Scientist: The target is a DUF4431 domain-containing protein from Betaproteobacteria: MGIRIRVLSMSLASLFYLSANATNCLKYEPDVVALTGLLHRATFPGKPNFESVASGDEPETGFYLTLKQRICTQQDSGPDRQGHDSVNEVQLVLTPDQYDSLRPQIGKQVALRGQLFSSFTGHHHTDVLLRVTQ

The starting binder is a nanobody: QVQLQESGGGLVQAGGSLRLSCAASGRISSNYDMGWYRQAPGKERELVATIFSDGTTKYADSVRGRFTIARDNAKNTVYLQMNSLNPEDTAVYYCNALELLGDGGLWGVYWGQGTQVTVSS

Predicted complex (target, then binder):
């Protein structure tokens, strides 16, 4: 009697957990999301091959947010809307003014608001990116 | 704000040609890439061709030798000349532009609305 109830409860909890995760995944643009995490700089190989600076690719440096809590994203239609189940870091898309204002915050926890899209070029070094609004 | 306007899509017989155009309106910096991507129903998006700010180009293997990307900087327009089309080229084609800072930081990301290319046998 208790064993049967525990098994049923575990199965129901698993189903509820999966349903909650599916409804909790963030939507891509135009939805605005808020993300919190550690702001940092990183450099990756850029054009033309996005493979190796030592082999002649241009280095490209951007700002990244290592997320305090992992997120997931919902699959949608379009080349930049592929769903991802577990995202712990996002590359930031910033205006020149936003780069200047955020530069002093490198190494600190920040909260940023913006719209999500998924990677679709060699310039995109994380699976999901945040285009920061404001 | 930059807007991308696409033209040139449509229906064509296998073996035929089409030329897609994508014009950028508004002020865009001199350090930007432009490119074409395509997505067929039920398939993942794929790169078709990119032209970088320095004029170098990159092509998907499936289109190399058949497609040519070119940019007219005076008109802020990129073209995709598509020759020897086959039914596997049927897809929605999207124009994209990316603005970068001098050190490679991402700044602007712009998409066209997409244009349908249908190749019939």
């Amino acid at each position: 009697m208790g064993i049967r109830i525990r098994v049923l409860s575990m199965s129901l909890a698993s189903l509820f957990y999966l349903s909650a995760n599916a409804t909790n995944c963030l939507k891509y643009e135009p939805d605005v999301v808020a993300l919190t995490g550690l702001l940092h700089r990183a450099t990756f190989p850029g054009k033309p091959n996005f493979e190796s600076v030592a082999s002649g690719d241009e280095p490209e440096t951007g700002f990244y947010l290592t997320l305090k809590q992992r997120i997931c994203t919902q699959q949608d239609s379009g080349p930049d809307r592929q769903g991802h189940d577990s995202v712990n870091e996002v590359q930031l898309v910033l205006t020149p003014d936003q780069y200047d204002s955020l530069r002093p915050q490198i190494g600190k926890q920040v909260a940023l608001r913006g719209q999500l899209f998924s990677s679709f070029t060699g310039h995109h070094h994380t699976d999901v990116l945040l285009r920061v609004t404001q | 704000q930059v807007q991308l306007q696409e033209s040139g899509g449509g229906l064509v017989q296998a073996g035929g040609s089409l030329r897609l155009s994508c014009a950028a309106s508004g002020r865009i910096s001199s350090n930007y890439d432009m490119g074409w991507y395509r997505q067929a129903p039920g398939k993942e998006r794929e790169l078709v061709a990119t032209i970088f700010s320095d004029g170098t180009t990159k092509y998907a293997d499936s289109v190399r030798g058949r497609f040519t990307i070119a940019r007219d900087n005076a008109k802020n327009t990129v073209y995709l000349q598509m020759n020897s089309l086959n039914p596997e080229d049927t897809a929605v084609y999207y124009c994209n532009a990316l603005e970068l800072l001098g050190d490679g930081g991402l700044w602007g990301v712009y998409w066209g609305q997409g244009t349908q290319v249908t190749v019939s046998s």

How does it sit?

Colleague: Numbering each chain sequentially, without an antibody scheme, its CDR3 loop lies across target Val93, Pro96, Tyr99 and His123 and makes backbone hydrogen bonds with target Thr61 and Leu94. CDR2 meets target Lys47, Pro48 and Phe50, while framework residues gather around target Phe120. All structures and outcomes here are computed rather than measured, with each effect drawn from a comparison of predicted interfaces. Each round starts from the baseline, the best design so far.

Scientist: True or false: p.Phe52His, p.Gly104Val and p.Val109Ile together would cost the binder some binding.

Colleague: True, predicted binding falls. Binder Phe52 rests against target Lys47, Pro48 and Phe50, Gly104 grazes target Glu60 and Thr61, and Val109 meets target Phe120. The variant has no reliable placement, and no single substitution can be blamed.

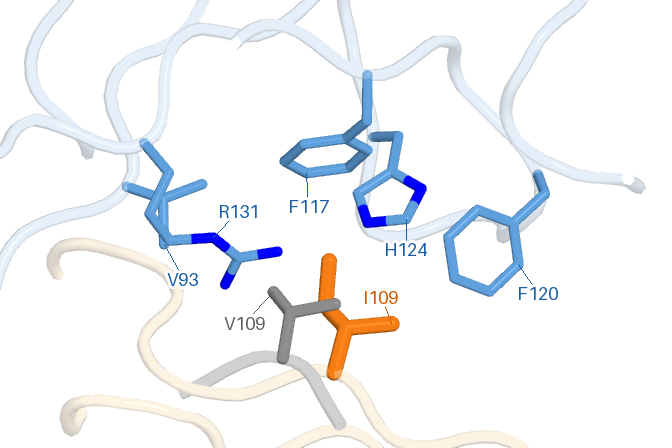
Close-up of p.Val109Ile with target Val93, Phe117 and Phe120, showing the old side chain in gray, the new in orange and target residues in blue. These views use one predicted model apiece and draw its polar contacts as dashes; the text follows the consensus of the predictions, so the two can differ.

Scientist: What does p.Asp103Ser do to affinity?

Colleague: It lowers predicted affinity. Binder Asp103 bonds to target Thr61 through its backbone, which serine could also do in principle. With the new arrangement uncertain, the contacts don't explain the loss.

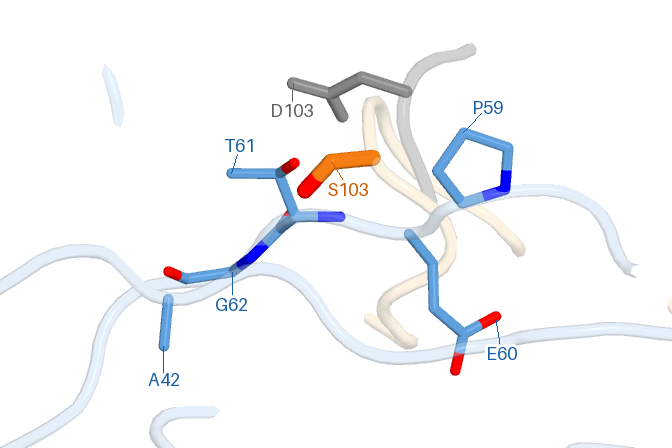
The p.Asp103Ser variant laid onto the baseline pose, with target Pro59, Glu60 and Thr61.

Scientist: Do p.Asp33Asn, p.Asp54Glu and p.Leu106Ser leave affinity intact?

Colleague: No, predicted affinity drops sharply. Binder Asp33 hydrogen-bonds to target His123, Asp54 skims target Lys47, and Leu106 nestles against target Gln91, Val93 and His123. Losing leucine's nonpolar bulk is a plausible cause, but the substitutions come together and give no dependable pose.

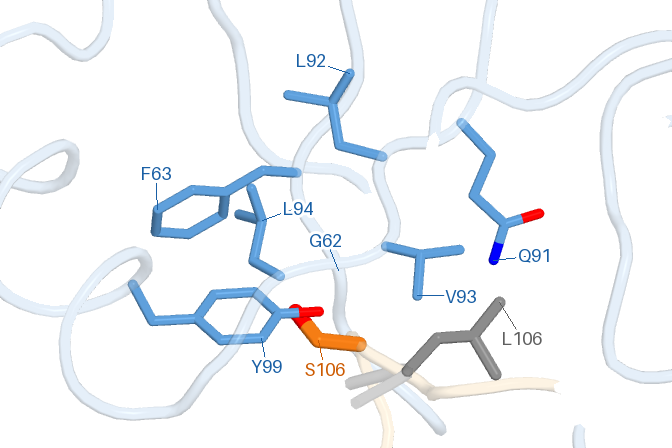
The p.Leu106Ser substitution laid onto the baseline pose, with target Gln91, Val93 and Tyr99.

Scientist: Would you expect p.Leu100Ile with p.Trp107Gln to help engagement?

Colleague: No, they are predicted to hinder it. Binder Leu100 leans on target His123, and Trp107 covers target Thr95 and Pro96. Aromatic rings often stack well on proline, so glutamine may be a poor replacement, though the new contacts are unclear and isoleucine could contribute.

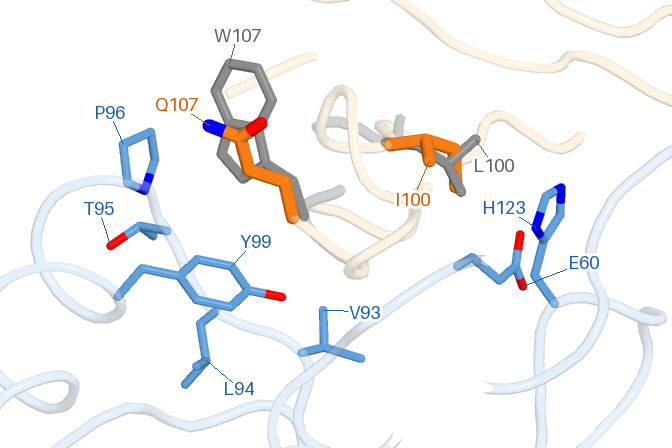
Close-up of p.Trp107Gln and p.Leu100Ile with target Thr95, Pro96 and His123.

Scientist: True or false: p.Asn96Asp with p.Leu100His would cost some binding.

Colleague: True, modelled binding weakens. Binder Asn96 touches target Phe120, and Leu100 touches target His123. Adding charge beside a phenyl ring or making a nonpolar contact polar could each be costly, but the variant cannot be placed with confidence.

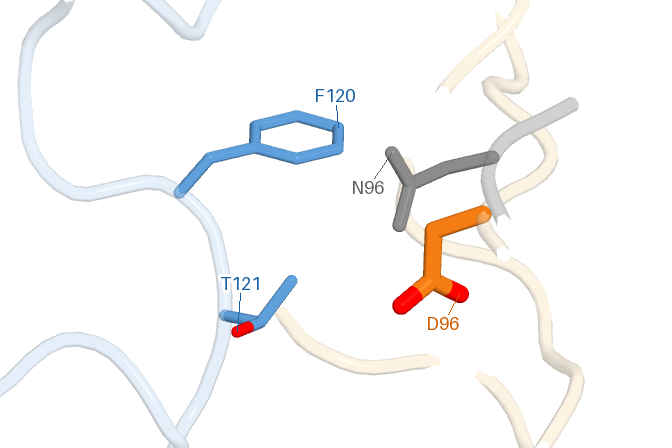
Close-up of p.Asn96Asp with target Phe120 and Thr121.

Scientist: What do p.Leu98Met and p.Leu101Pro do to affinity?

Colleague: They lower it in the prediction. Binder Leu98 lies against target Thr121 and His123, and Leu101 against target Pro96 and Tyr99. Proline may constrain the loop awkwardly, or flexible methionine may fit less well; there is no trustworthy pose to settle it.

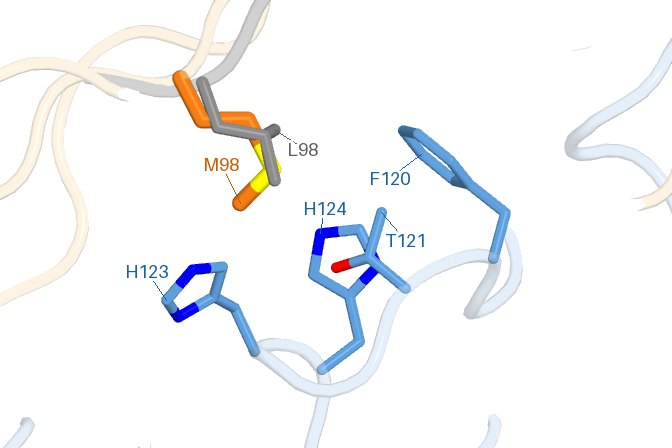
Close-up of p.Leu98Met with target Thr121, His123 and His124.

Scientist: Do p.Phe52Trp and p.Gly104Ala leave affinity intact?

Colleague: No, computed affinity drops. Both add bulk to the binder, the first beside target Lys47, Pro48 and Phe50, the second near target Glu60 and Thr61. Crowding or lost glycine flexibility might be responsible, though the resulting geometry is uncertain.

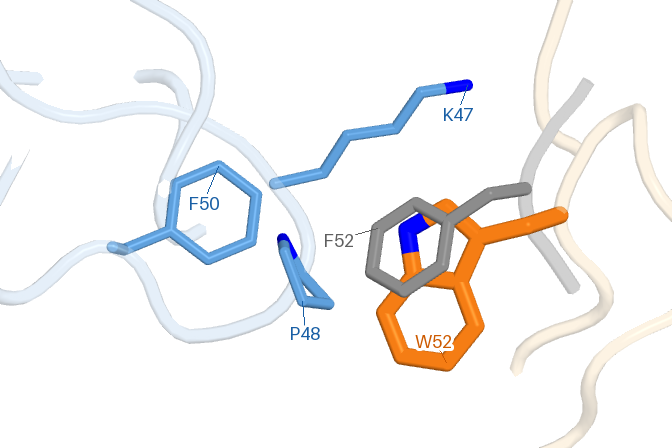
Close-up of p.Phe52Trp with target Lys47, Pro48 and Phe50.

Scientist: Would you expect p.Asp54Phe, p.Leu98Ile and p.Leu101Val to help engagement?

Colleague: Yes, they are predicted to help greatly, and all three enter the baseline. Binder Phe54 lies against target Lys47, Pro48 and Glu58, where aspartate only brushed the lysine. Ile98 adds target Phe120 to leucine's contacts, while Val101 keeps target Tyr99 but lets go of Pro96.

Elsewhere, target Lys47 gains a hydrogen bond from binder Asn31 and a salt bridge with binder Asp33, and binder Tyr37 bonds to the backbone of target Phe120. The interface seems to resettle broadly, so credit belongs to the set.

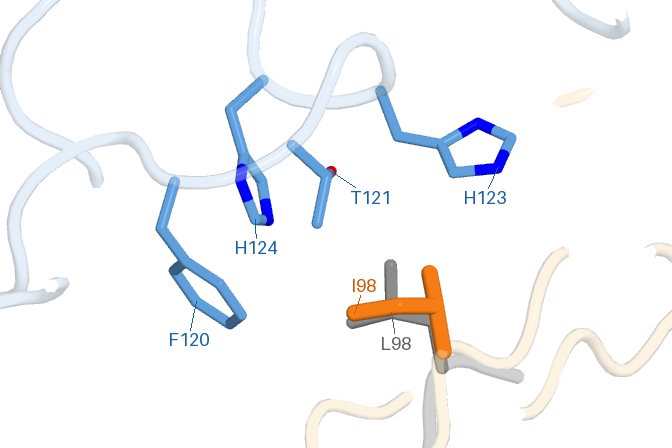
Close-up of p.Leu98Ile with target Phe120, Thr121 and His123.

Scientist: True or false: p.Ile98Glu with p.Asp103Gly would cost some binding.

Colleague: False; predicted binding improves, and both carry forward. Binder Glu98 gives up target Phe120 but hydrogen-bonds to Thr121 and His124 while still touching His123, suggesting that a carboxylate suits this polar patch. Gly103 keeps the backbone bond to target Thr61, and Val101 regains target Pro96. The binder's new Asn31 and Tyr37 bonds disappear, as does Phe54's contact with target Pro48. Neither substitution is isolated here.

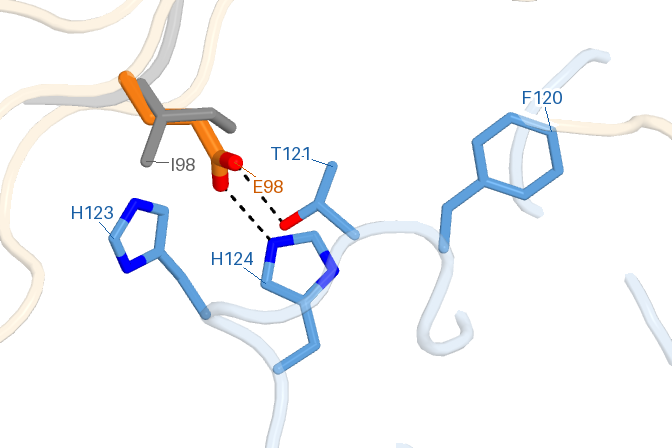
Close-up of p.Ile98Glu with target Thr121, His123 and His124.

Scientist: What does p.Glu98Arg do to affinity?

Colleague: It lowers predicted affinity steeply, leaving no convincing pose. Glutamate can accept hydrogen bonds from target Thr121 and His124. Arginine is longer, positive and a donor, so it probably cannot fill that role.

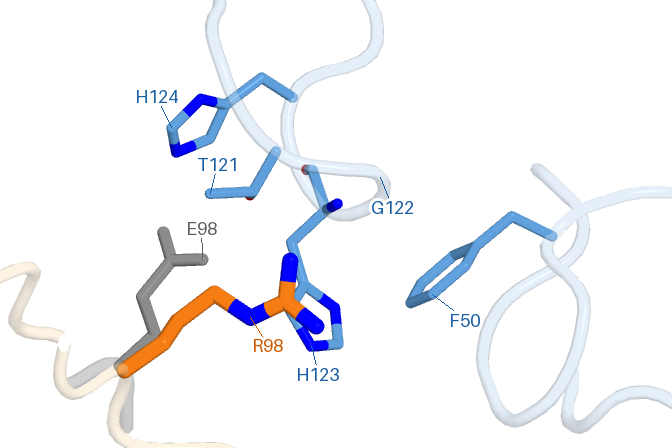
The p.Glu98Arg variant laid onto the baseline pose, with target Thr121, His123 and His124.

Scientist: Does p.Gly103Val leave affinity intact?

Colleague: No, modelled affinity falls a long way. Binder Gly103 pairs its backbone with that of target Thr61. Branched valine allows fewer backbone shapes and may disfavor that pairing, although its own placement is unresolved.

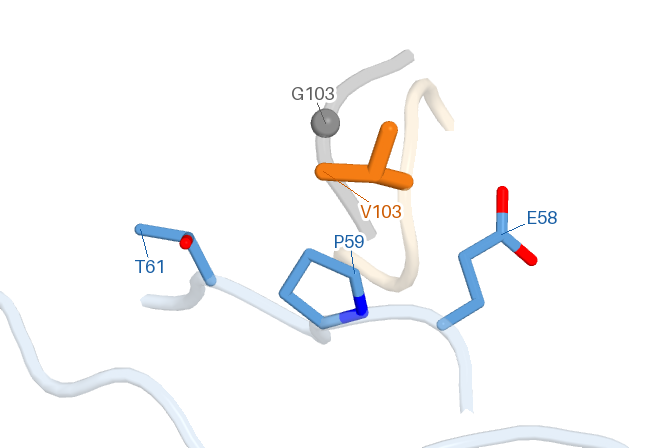
Close-up of p.Gly103Val with target Glu58, Pro59 and Thr61.

Scientist: Would you expect p.Ser53Gly with p.Gly103Asp to help engagement?

Colleague: No, they are expected to hinder it. Without its hydroxyl, binder residue 53 loses a hydrogen bond to target Lys47 and hardly reaches it. The restored Asp103 keeps the backbone bond to target Thr61. The missing serine bond is the visible difference, but aspartate may share the blame.

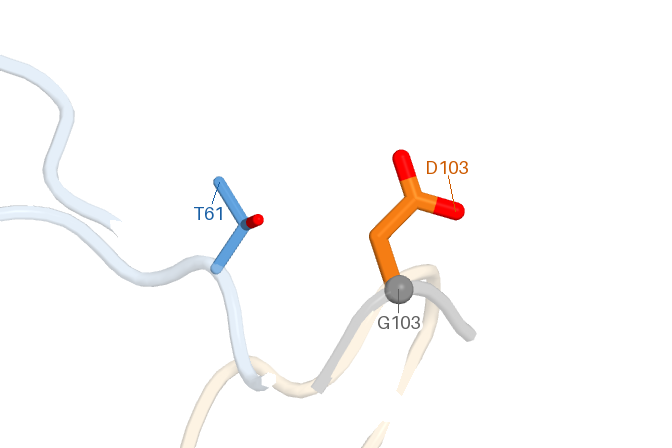
Close-up of p.Gly103Asp with target Thr61.

Scientist: True or false: p.Val109Asp would cost some binding.

Colleague: True, and the predicted loss is large. In this baseline, binder Val109 sits against target Val93 and Phe117, with a backbone bond to Arg131. Aspartate keeps only Phe117 of these and bonds to target His124. Meanwhile binder Glu98 loses its packing against that histidine, and Trp111 its bond to target Asp80. A charge probably suits this nonpolar spot poorly and may disturb the glutamate.

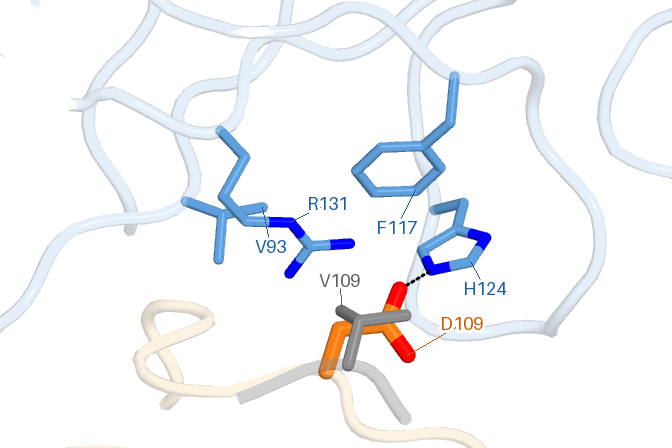
Close-up of p.Val109Asp with target Val93, Phe117, His124 and Arg131.

Scientist: What does p.Phe54Asp do to affinity?

Colleague: It raises predicted affinity, so the original aspartate returns to the baseline. Phenylalanine's packing against target Lys47 dwindles to a glancing touch. Binder Asp33 also loses its salt bridge to that lysine, and Val109 its contacts with target Val93 and Arg131. These losses don't explain the gain, but the ring is evidently dispensable in this background, despite arriving in a successful set.

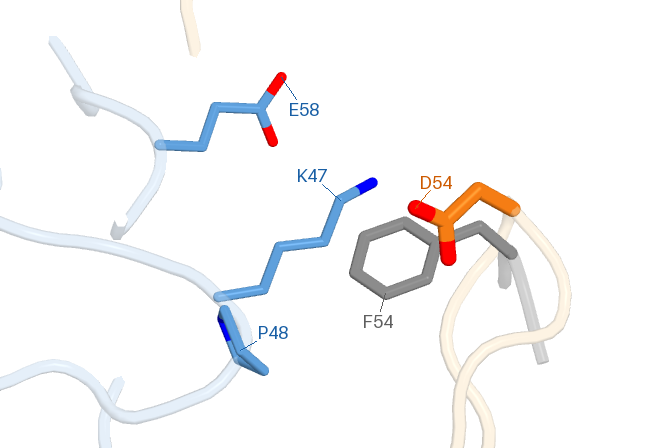
Close-up of p.Phe54Asp with target Lys47, Pro48 and Glu58.

Scientist: Does p.Leu106Ile leave affinity intact?

Colleague: No, computed affinity drops. Isoleucine keeps the contact with target Val93 and the backbone bonds to Leu94 and Tyr99, and adds His123. Binder Trp111 also regains its bond to target Asp80, but binder Asp54 comes close to the similarly charged target Glu58. That repulsion or the altered branching may outweigh the added contacts.

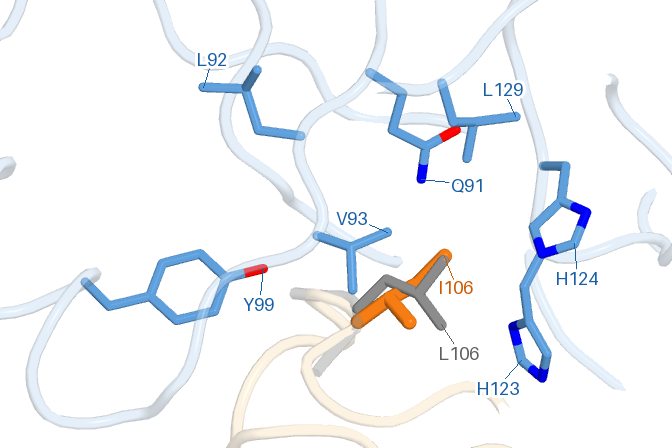
Close-up of p.Leu106Ile with target Val93, Tyr99 and His123.

Scientist: Would you expect p.Asn96Lys with p.Leu106Asn to help engagement?

Colleague: No, they are predicted to hinder it badly, and no clear pose emerges. Binder Asn96 now only skims target Thr121, while Leu106 rests on target Val93. This echoes the earlier round with a polar residue at binder position 106, though lysine's length and charge could also matter.

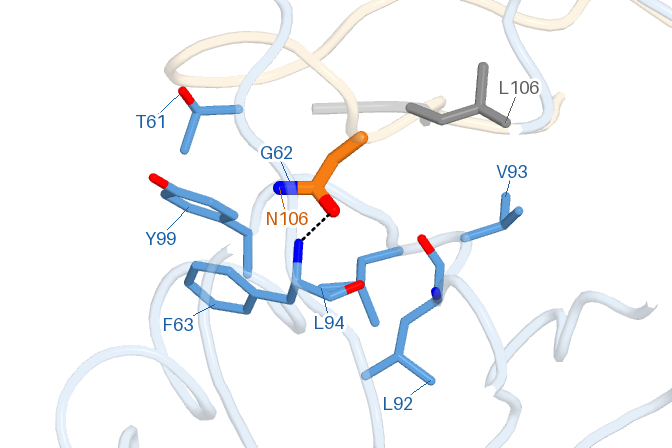
Close-up of p.Leu106Asn with target Val93, Leu94 and Tyr99.

Scientist: True or false: p.Val101Ala, p.Gly105Tyr and p.Gly108Ile would cost some binding.

Colleague: True, predicted binding is much weaker. Binder Val101 contacts target Pro96 and Tyr99, Gly105 makes a backbone bond with target Thr61, and Gly108 just reaches target Val93. Alanine offers less packing surface, and bulky replacements for the glycines could distort the loop, but the new contacts cannot be assigned.

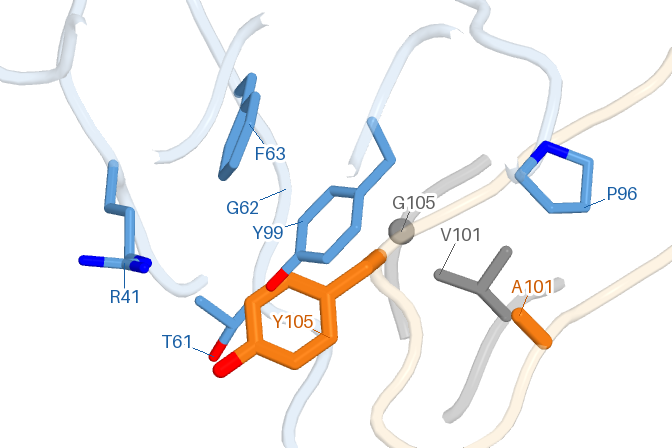
Close-up of p.Gly105Tyr and p.Val101Ala with target Thr61, Pro96 and Tyr99.

Scientist: What does p.Leu100Asn do to affinity?

Colleague: It lowers modelled affinity greatly. Leucine lies against target His123, whereas asparagine scarcely reaches it, and binder Glu98 loses its packing there too. The leucine probably both covers the histidine ring and helps position the glutamate.

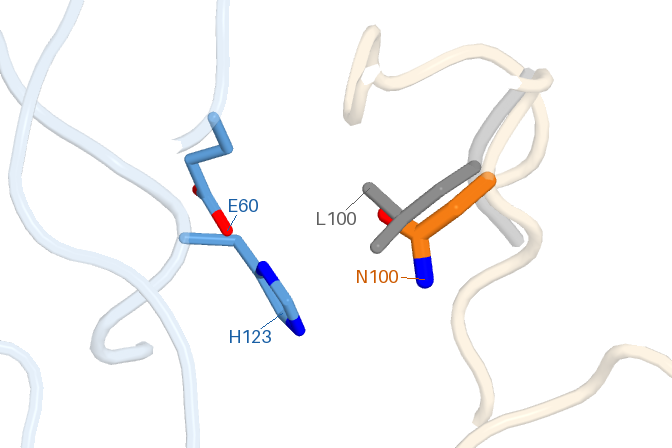
Close-up of p.Leu100Asn with target Glu60 and His123.

Scientist: Which design comes out best overall?

Colleague: The baseline left by p.Phe54Asp: QVQLQESGGGLVQAGGSLRLSCAASGRISSNYDMGWYRQAPGKERELVATIFSDGTTKYADSVRGRFTIARDNAKNTVYLQMNSLNPEDTAVYYCNAEELVGGGGLWGVYWGQGTQVTVSS

It differs from the start by p.Leu98Glu, p.Leu101Val and p.Asp103Gly, all in CDR3. Its interface is confidently modelled, and its predicted binding is far better than the starting design's.

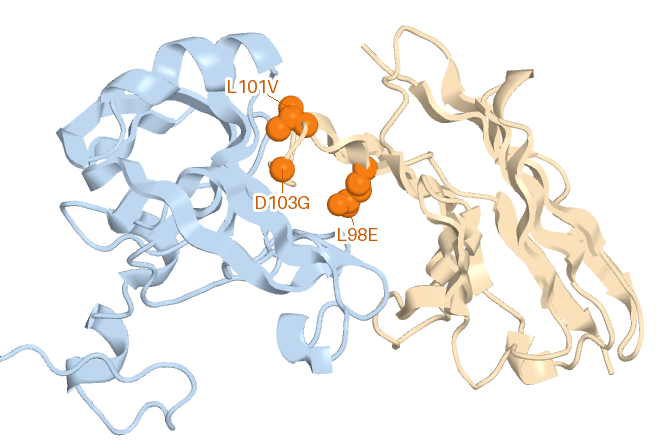
The whole final complex, with the target in pale blue, the binder in pale orange and the side chains that differ from the start as orange spheres.

Scientist: So what does this target want from a binder?

Colleague: The predictions favor a CDR3 that pairs a polar anchor with closely fitted nonpolar side chains. Binder Glu98 bonds to target Thr121 and His124, with Leu100 against target His123. Binder Val101 and Trp107 cover the area around target Pro96, Leu106 meets target Val93, and Val109 meets target Phe117. Backbone bonds tie binder Gly103 and Gly105 to target Thr61, and binder Leu106 to target Leu94 and Tyr99.

Outside that loop, the favored design keeps aromatic Phe52 and the Ser53 hydroxyl at target Lys47, Asp33 at target His123, and Tyr37, Arg45 and Trp111 around target Phe120.

Single substitutions in the binder argue against arginine at 98, asparagine at 100, serine or valine at 103, isoleucine at 106 and aspartate at 109, and favor aspartate over phenylalanine at 54. More tentatively, since these come only in combinations, the predictions disfavor polar residues at 106 and added bulk at the loop's other glycines.